Biochemist: A lone lysine sits in a loop beside a largely helical patch of aromatic and aliphatic side chains. That is our site on a Myb-like domain-containing protein from Rhizophagus irregularis, and the binder is a nanobody, numbered sequentially along its chain.

Target: MENHQENTWPLYEEMLLFELVNEHGKKDWTLIASELAAKSFKKSSERTATNCKIKYDELFSNYYNPFIQQ

Starting nanobody: EVQLQASGGGLVQAGGSLRLSCAASGRTSFIVFMAWFRQAPGKEREFVTAIEWPDGITSYTDSVKGRFTISRDNAKNTVYLEMNSLKPEDTAVYYCATIEFGGRGRITDESAYSYWGQGTQVTVSS

Predicted complex (target, then binder):
Amino acid sequence: MENHQENTWPLYEEMLLFELVNEHGKKDWTLIASELAAKSFKKSSERTATNCKIKYDELFSNYYNPFIQQ
Amino acid sequence: EVQLQASGGGLVQAGGSLRLSCAASGRTSFIVFMAWFRQAPGKEREFVTAIEWPDGITSYTDSVKGRFTISRDNAKNTVYLEMNSLKPEDTAVYYCATIEFGGRGRITDESAYSYWGQGTQVTVSS
Repeated sequence: MENHQENTWPLYEEMLLFELVNEHGKKDWTLIASELAAKSFKKSSERTATNCKIKYDELFSNYYNPFIQQ
Repeated sequence: EVQLQASGGGLVQAGGSLRLSCAASGRTSFIVFMAWFRQAPGKEREFVTAIEWPDGITSYTDSVKGRFTISRDNAKNTVYLEMNSLKPEDTAVYYCATIEFGGRGRITDESAYSYWGQGTQVTVSS
């Protein structure tokens, strides 16, 4: 089993992620990941651009918009 | 923890235009959506339009599509509702509301929204 992603984030990191996405937009995930890792004192390998995007998409799926097709 | 102030309502003739504002203050960094709802006398409050905070994606109920435009001031936590080609059936109290991080739900449902403004009256005469 390789390439496991962490499925559970502390609430404070989820809040930081949302704040950073609101600041930078849903783009430049490398920048978002680096700032998140720095602010949460995590290794960059723990909070990559890929797992930040996946986590954000998971959190955002809590909101259903009937006017937009997925 | 978020305060919303809606303003800009008034009396206008059918076919006229109005611009509403909704200013957010307090802890605004976790806003996900800001929306306008309206409530006509004797009716339930209904969804009008919403804007997604990160990318500015907009959504509209069918009855206002093409006539109303929601927008956001990027430098401020303020949204605007430009209402054109107004009709008597648009008469209502207009409320702004926010969905914040940590919530869940359908953006057209009142129950998804955490904070609400007091509302501003729009009256369209024939």

Structural biologist: Every structure and binding outcome here is computed, not measured. Each trial makes swaps in the best design so far and is compared with it.

Biochemist: The first trial changes two CDR3 residues, glutamate 100 to phenylalanine and isoleucine 107 to tyrosine. Their backbones hydrogen-bond to the target's Tyr63 and Tyr64, respectively. What happens?

Structural biologist: The pair is expected to hurt badly. No reliable binding arrangement emerges, so contacts cannot explain why.

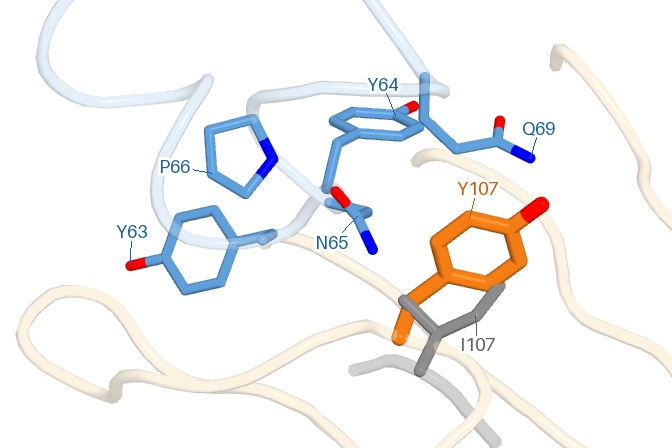
Isoleucine 107 to tyrosine near the target's Tyr64 and Pro66, with the old side chain gray, the new one orange and target residues blue. In every panel, a dashed line is a polar contact in that particular model; the text follows the consensus of the predictions, so the two can differ.

Biochemist: In CDR2, what about glutamate 52 to valine and proline 54 to valine? Glu52 forms a salt bridge with the target's Lys26 and touches Phe60; Pro54 rests against its Val21 and Lys26.

Structural biologist: That is inferior by the score. The valines keep the packing, but the salt bridge goes and the nanobody shifts, losing contacts with the target's Tyr63 and Phe67. The charge pair may help position it.

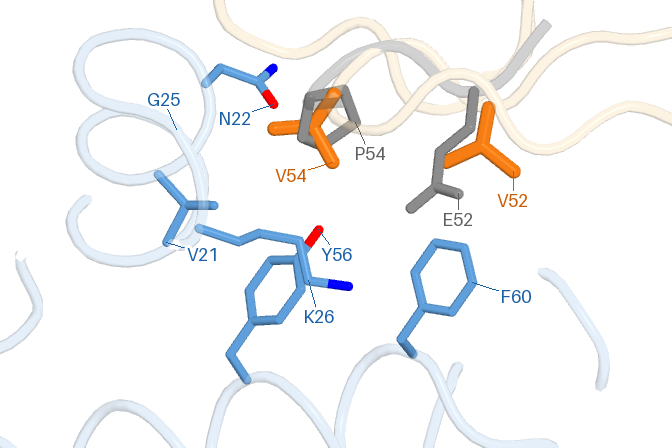
Glutamate 52 to valine and proline 54 to valine, with the target's Val21, Lys26 and Phe60.

Biochemist: And serine 29 to asparagine with isoleucine 99 to leucine? Ser29, in CDR1, meets the target's Glu19 and Asn22; Ile99, in CDR3, meets its Tyr63.

Structural biologist: Far inferior by the score. Conservative as the swaps look, the complex becomes too uncertain to interpret.

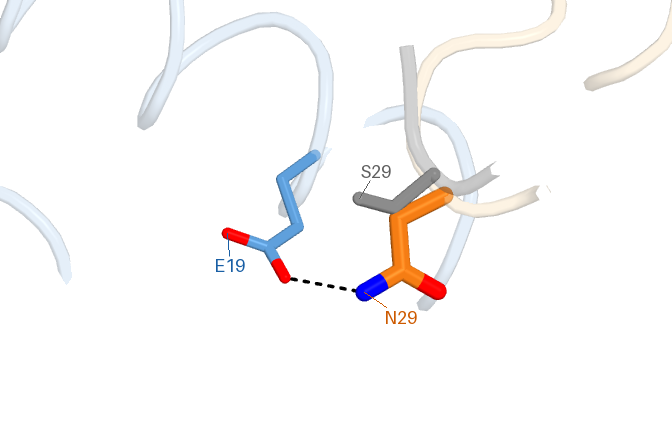
Serine 29 to asparagine beside the target's Glu19.

Biochemist: Take glutamate 52 to valine and isoleucine 107 to tyrosine together, plus glycine 102 to methionine. That glycine's backbone bonds to the target's Tyr63.

Structural biologist: These are expected to hurt greatly, and no dependable pose results. Valine cannot pair with the target's Lys26, but the blame cannot be apportioned.

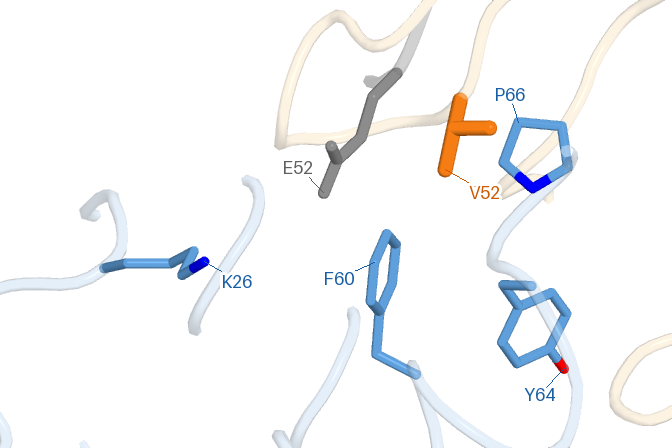
Glutamate 52 to valine near the target's Lys26 and Phe60.

Biochemist: How about serine 29 to tyrosine, glycine 103 to alanine and arginine 106 to glutamine? Ser29 lies against the target's Glu19, Gly103 bonds to its Tyr63, and Arg106 leans on its Tyr64.

Structural biologist: The design comes out inferior by the score. Gln106 additionally reaches the target's Pro66, but Tyr29 leaves Glu19, and the binder's Glu100 loses its bond to Tyr63. A small residue may fit position 29 better.

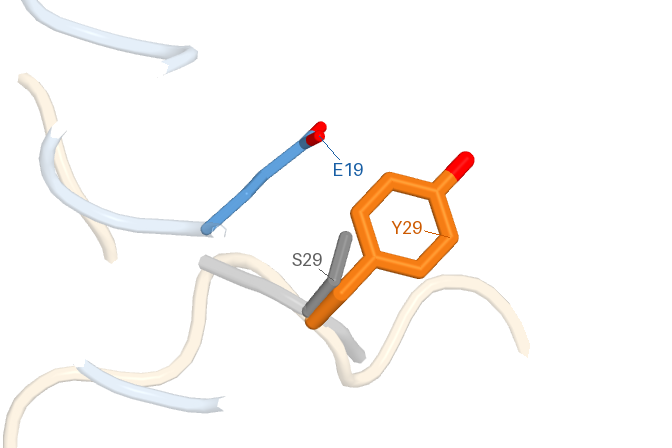
Serine 29 to tyrosine, with the target's Glu19.

Biochemist: Suppose we change glycine 102 to arginine and glycine 103 to isoleucine, where both backbones bond to the target's Tyr63?

Structural biologist: That is expected to hurt. Arg102 gains the target's Leu11 and a salt bridge to Glu14, yet Ile103 loses its bond and only grazes Tyr63. The loop may need glycine's flexibility at 103.

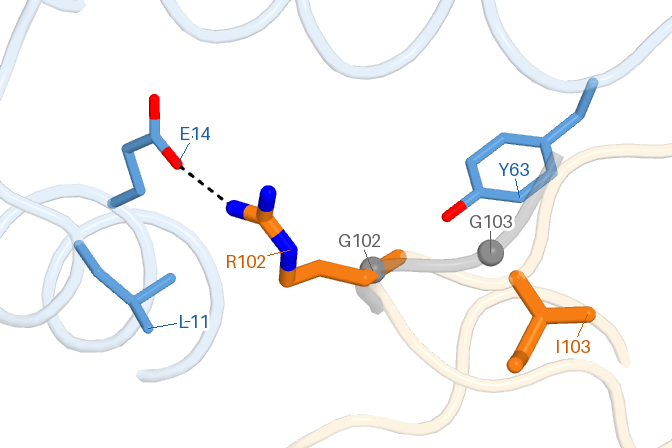
Glycine 102 to arginine and glycine 103 to isoleucine, with the target's Leu11, Glu14 and Tyr63.

Biochemist: Next come phenylalanine 30 to aspartate, serine 59 to threonine and arginine 106 to serine. The old residues touch the target's Met15, its Asn65 and Phe67, and its Tyr64, respectively.

Structural biologist: By the score, this is inferior. Thr59 keeps its contacts, but Ser106 hardly reaches the target. Asp30 trades hydrophobic packing for a negative charge near the target's Glu19, probably a repulsion.

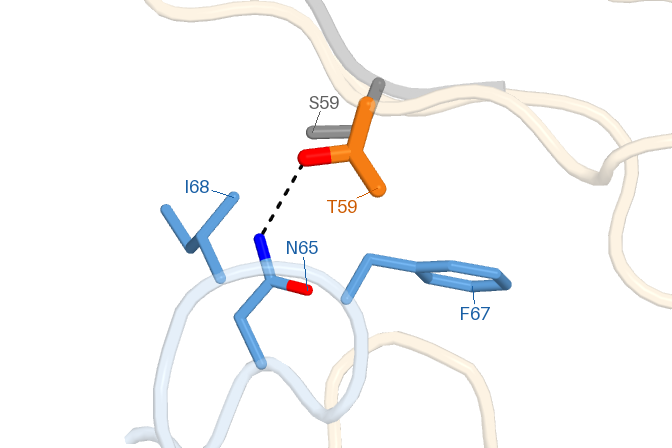
Serine 59 to threonine near the target's Asn65 and Phe67.

Biochemist: What of phenylalanine 30 to leucine, proline 54 to valine and arginine 106 to proline? They start against the target's Met15, its Val21 and Lys26, and its Tyr64.

Structural biologist: Together they are expected to help, and all three carry forward. Leu30 spans the target's Met15 and Glu19, Val54 adds Asn22 and Gly25, and Pro106 keeps Tyr64. Broader packing plausibly outweighs a lost backbone bond from the binder's Glu100. Unlike the earlier Val54 design, this one retains Glu52.

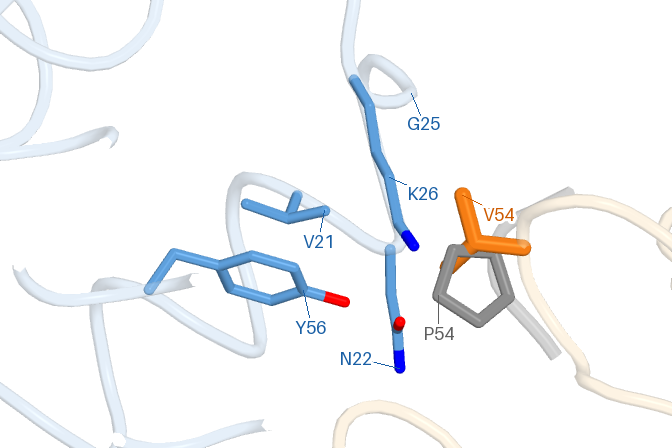
Proline 54 to valine among the target's Val21, Asn22, Gly25 and Lys26.

Biochemist: Now leucine 30 to tryptophan, isoleucine 99 to proline and glycine 103 to arginine? Leu30 covers the target's Met15 and Glu19, Ile99 touches its Tyr63, and Gly103 skims Asn62 and Tyr63.

Structural biologist: They are expected to hurt considerably. Trp30 adds a bond to the target's Met15 backbone, but the binder's Ser29 loses its hydrogen bond to Glu19, and Pro99 and Arg103 make only glancing contact. Proline may distort the base of CDR3.

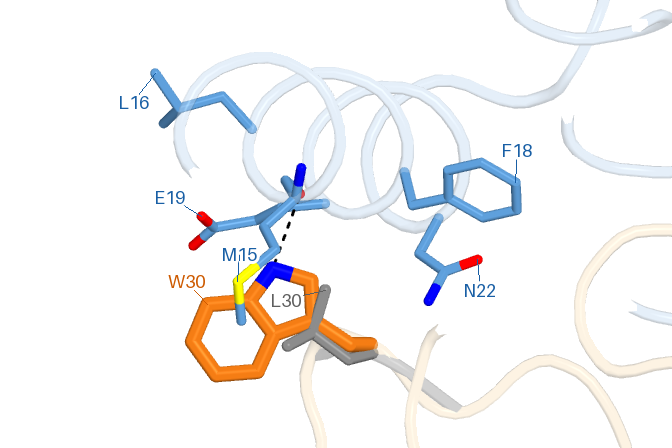
Leucine 30 to tryptophan beside the target's Met15 and Glu19.

Biochemist: And isoleucine 31 to threonine with arginine 104 to tryptophan? Ile31's backbone bonds to the target's Asn22, and Arg104 rests on its Asn62.

Structural biologist: The result is inferior by the score. Thr31 keeps the bond and Trp104 spreads onto the target's Tyr63 and Tyr64, while the binder's Thr108 loses Phe67. The contacts offer no clear explanation.

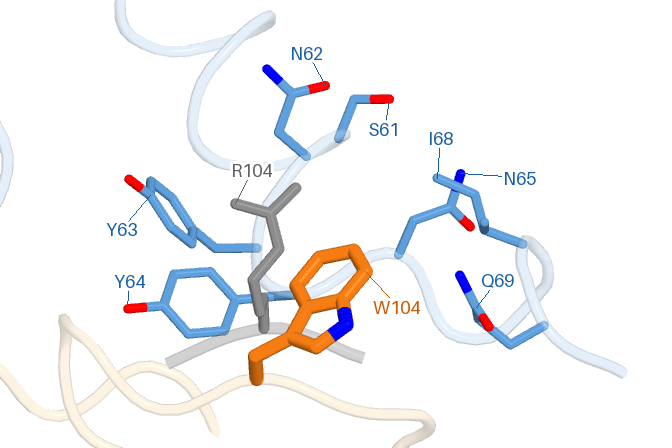
Arginine 104 to tryptophan near the target's Asn62, Tyr63 and Tyr64.

Biochemist: Consider valine 32 to tyrosine and serine 59 to glutamine. Val32 nestles among the target's Phe18, Phe60 and Tyr63; Ser59 bonds to its Asn65 and touches Phe67.

Structural biologist: Those are expected to hurt a great deal. Tyr32 bonds to the target's Phe60 backbone, but the binder's Phe33 loses Phe60, Glu52 loses its salt bridge, and Gln59 loses the Asn65 bond. The larger ring may crowd its neighbors out of place.

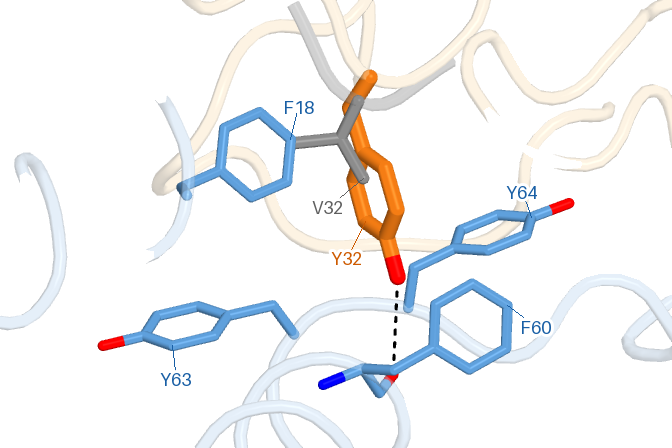
Valine 32 to tyrosine among the target's Phe18, Phe60, Tyr63 and Tyr64.

Biochemist: What about pairing isoleucine 99 to leucine with isoleucine 107 to tyrosine? Ile99 touches the target's Tyr63, while Ile107 bonds to its Tyr64 backbone and touches Asn65.

Structural biologist: This pairing is superior by the score, and both swaps stay. Leu99 and the binder's Phe33 now pack against the target's Tyr64, while Tyr107 keeps the backbone bond and lies on Pro66. That seems to offset Thr108 leaving the target's Phe67. Both swaps appeared in poorer designs, so context evidently matters.

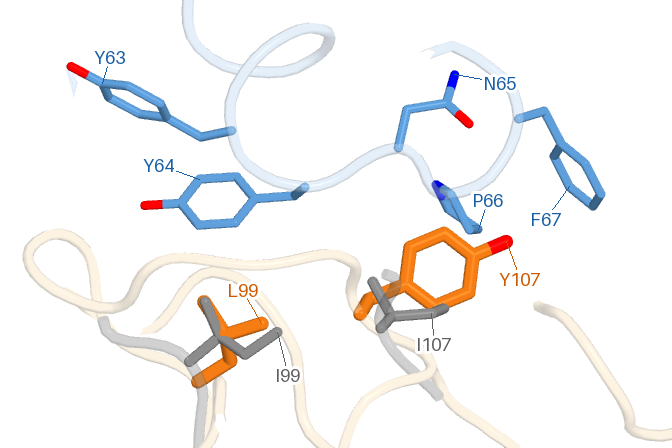
Isoleucine 99 to leucine and isoleucine 107 to tyrosine, with the target's Tyr63, Tyr64 and Pro66.

Biochemist: Then phenylalanine 33 to methionine and aspartate 55 to arginine? Phe33 contacts the target's Phe60 and Tyr64, and Asp55 forms a salt bridge with its Lys26.

Structural biologist: Much inferior by the score, with no trustworthy pose. Arginine could repel the lysine, and methionine lacks a flat ring to set against those aromatics.

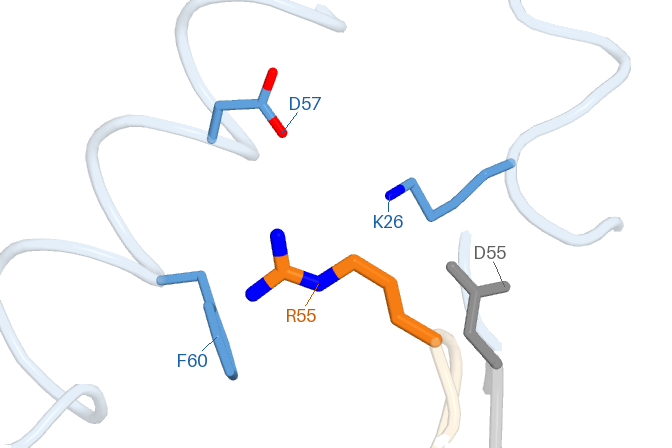
Aspartate 55 to arginine near the target's Lys26.

Biochemist: How do leucine 30 to tyrosine, valine 54 to proline and phenylalanine 101 to leucine fare? Leu30 and Val54 hold their added packing, and Phe101 covers the target's Leu11, Glu14, Met15 and Phe18.

Structural biologist: They are expected to hurt severely, leaving the nanobody's placement uncertain. Leucine may be too small for the patch under Phe101, though the other swaps could also be responsible.

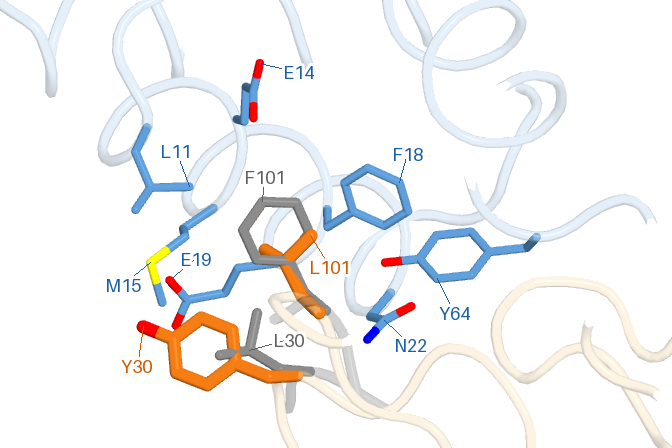
Phenylalanine 101 to leucine and leucine 30 to tyrosine, with the target's Leu11, Met15, Phe18 and Glu19.

Biochemist: And glycine 102 to methionine with serine 114 to glycine? Neither CDR3 residue has a steady target contact at this stage.

Structural biologist: The two are expected to help, and both are kept. Met102 reaches the target's Leu11 and the binder's Phe101 gains Tyr63, although Gly103 loses a bond to Tyr64. Extra hydrophobic contact is a plausible reason, but Gly114, still without steady contact, might act indirectly.

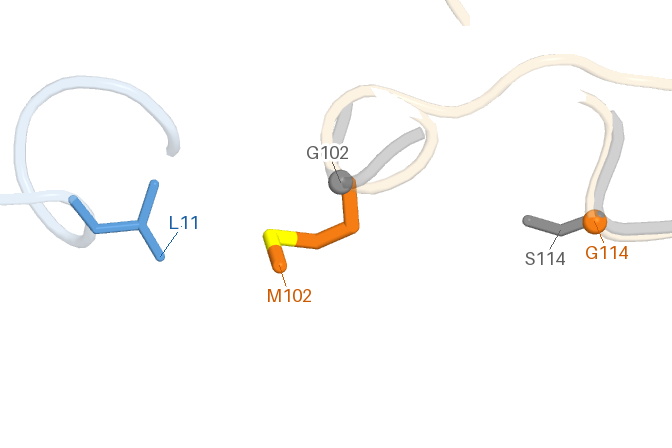
Glycine 102 to methionine and serine 114 to glycine, with the target's Leu11.

Biochemist: What if phenylalanine 33 to methionine comes with glutamate 52 to asparagine? Both touch the target's Phe60; Phe33 also meets Tyr64, and Glu52 pairs with Lys26.

Structural biologist: By the score it is far inferior, and no credible pose appears. Removing both a ring and a charge probably undermines this part of the interface.

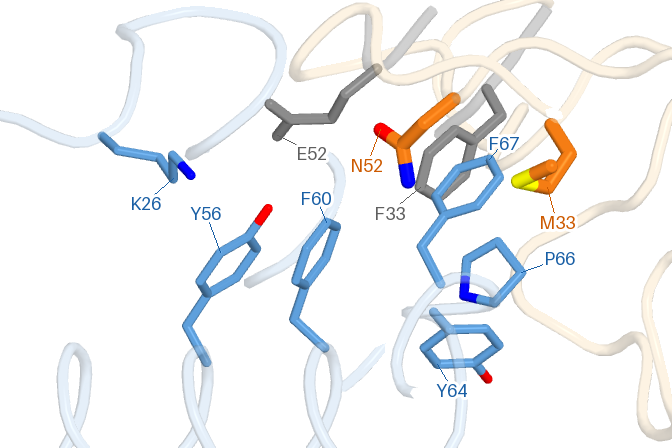
Phenylalanine 33 to methionine and glutamate 52 to asparagine, with the target's Lys26, Phe60 and Tyr64.

Biochemist: And leucine 30 to tyrosine with tyrosine 107 to methionine? Leu30 sits on the target's Met15 and Glu19; Tyr107 bonds to its Tyr64 backbone and covers Pro66.

Structural biologist: That is expected to hurt substantially. Tyr30 hydrogen-bonds to the target's Glu19, but the binder's Ser29 loses its own bond there. Met107 keeps Pro66 without the backbone bond, possibly loosening CDR3.

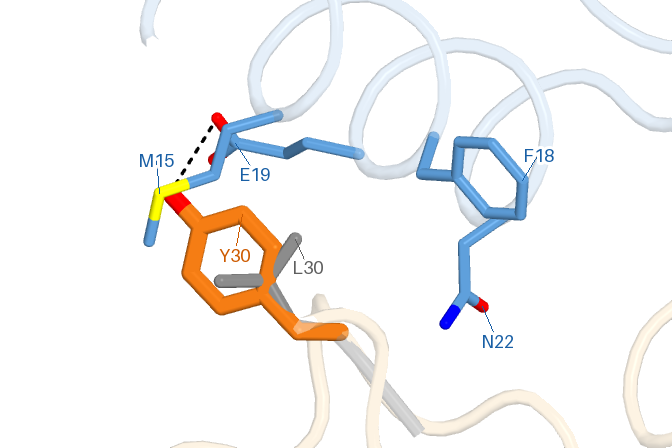
Leucine 30 to tyrosine beside the target's Met15 and Glu19.

Biochemist: Which design is best overall?

Structural biologist: The one carrying Leu30, Val54, Leu99, Met102, Pro106, Tyr107 and Gly114. It is far superior to the start by the score, with a confidently predicted interface.

Final nanobody: EVQLQASGGGLVQAGGSLRLSCAASGRTSLIVFMAWFRQAPGKEREFVTAIEWVDGITSYTDSVKGRFTISRDNAKNTVYLEMNSLKPEDTAVYYCATLEFMGRGPYTDESAYGYWGQGTQVTVSS

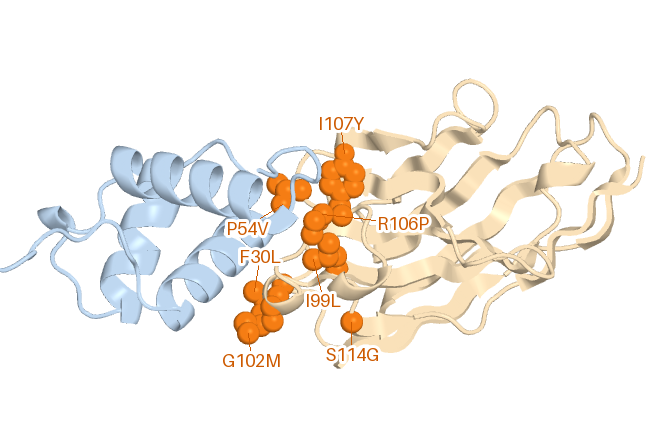
The final complex, with the target pale blue, the binder pale orange and side chains that differ from the start as orange spheres.

Biochemist: So what does this target want from a binder?

Structural biologist: The predictions favor hydrophobic cover, with acids facing the lysine. The binder's Phe101 and Met102 cover the patch around the target's Leu11, while compact Val32, aromatic Phe33 and aliphatic Leu99 meet the cluster of Phe18, Phe60 and Tyr64. The binder's Glu52 and Asp55 pair with the target's Lys26, with Val54 packed alongside. Small, polar Ser29 and medium-sized Leu30 suit the target's Glu19 and Met15. The binder's Pro106 and Tyr107 rest on the target's Pro66, and backbone bonds hold CDR3 to Tyr63 and Tyr64.

Since no swap appears alone, the warnings are inferences. The predictions disfavor removing either acid, shrinking the rings at 33 or 101, enlarging 29, 32 or 103, and putting aspartate, tyrosine or tryptophan at 30. A new hydrogen bond or salt bridge is not enough when established contacts are lost.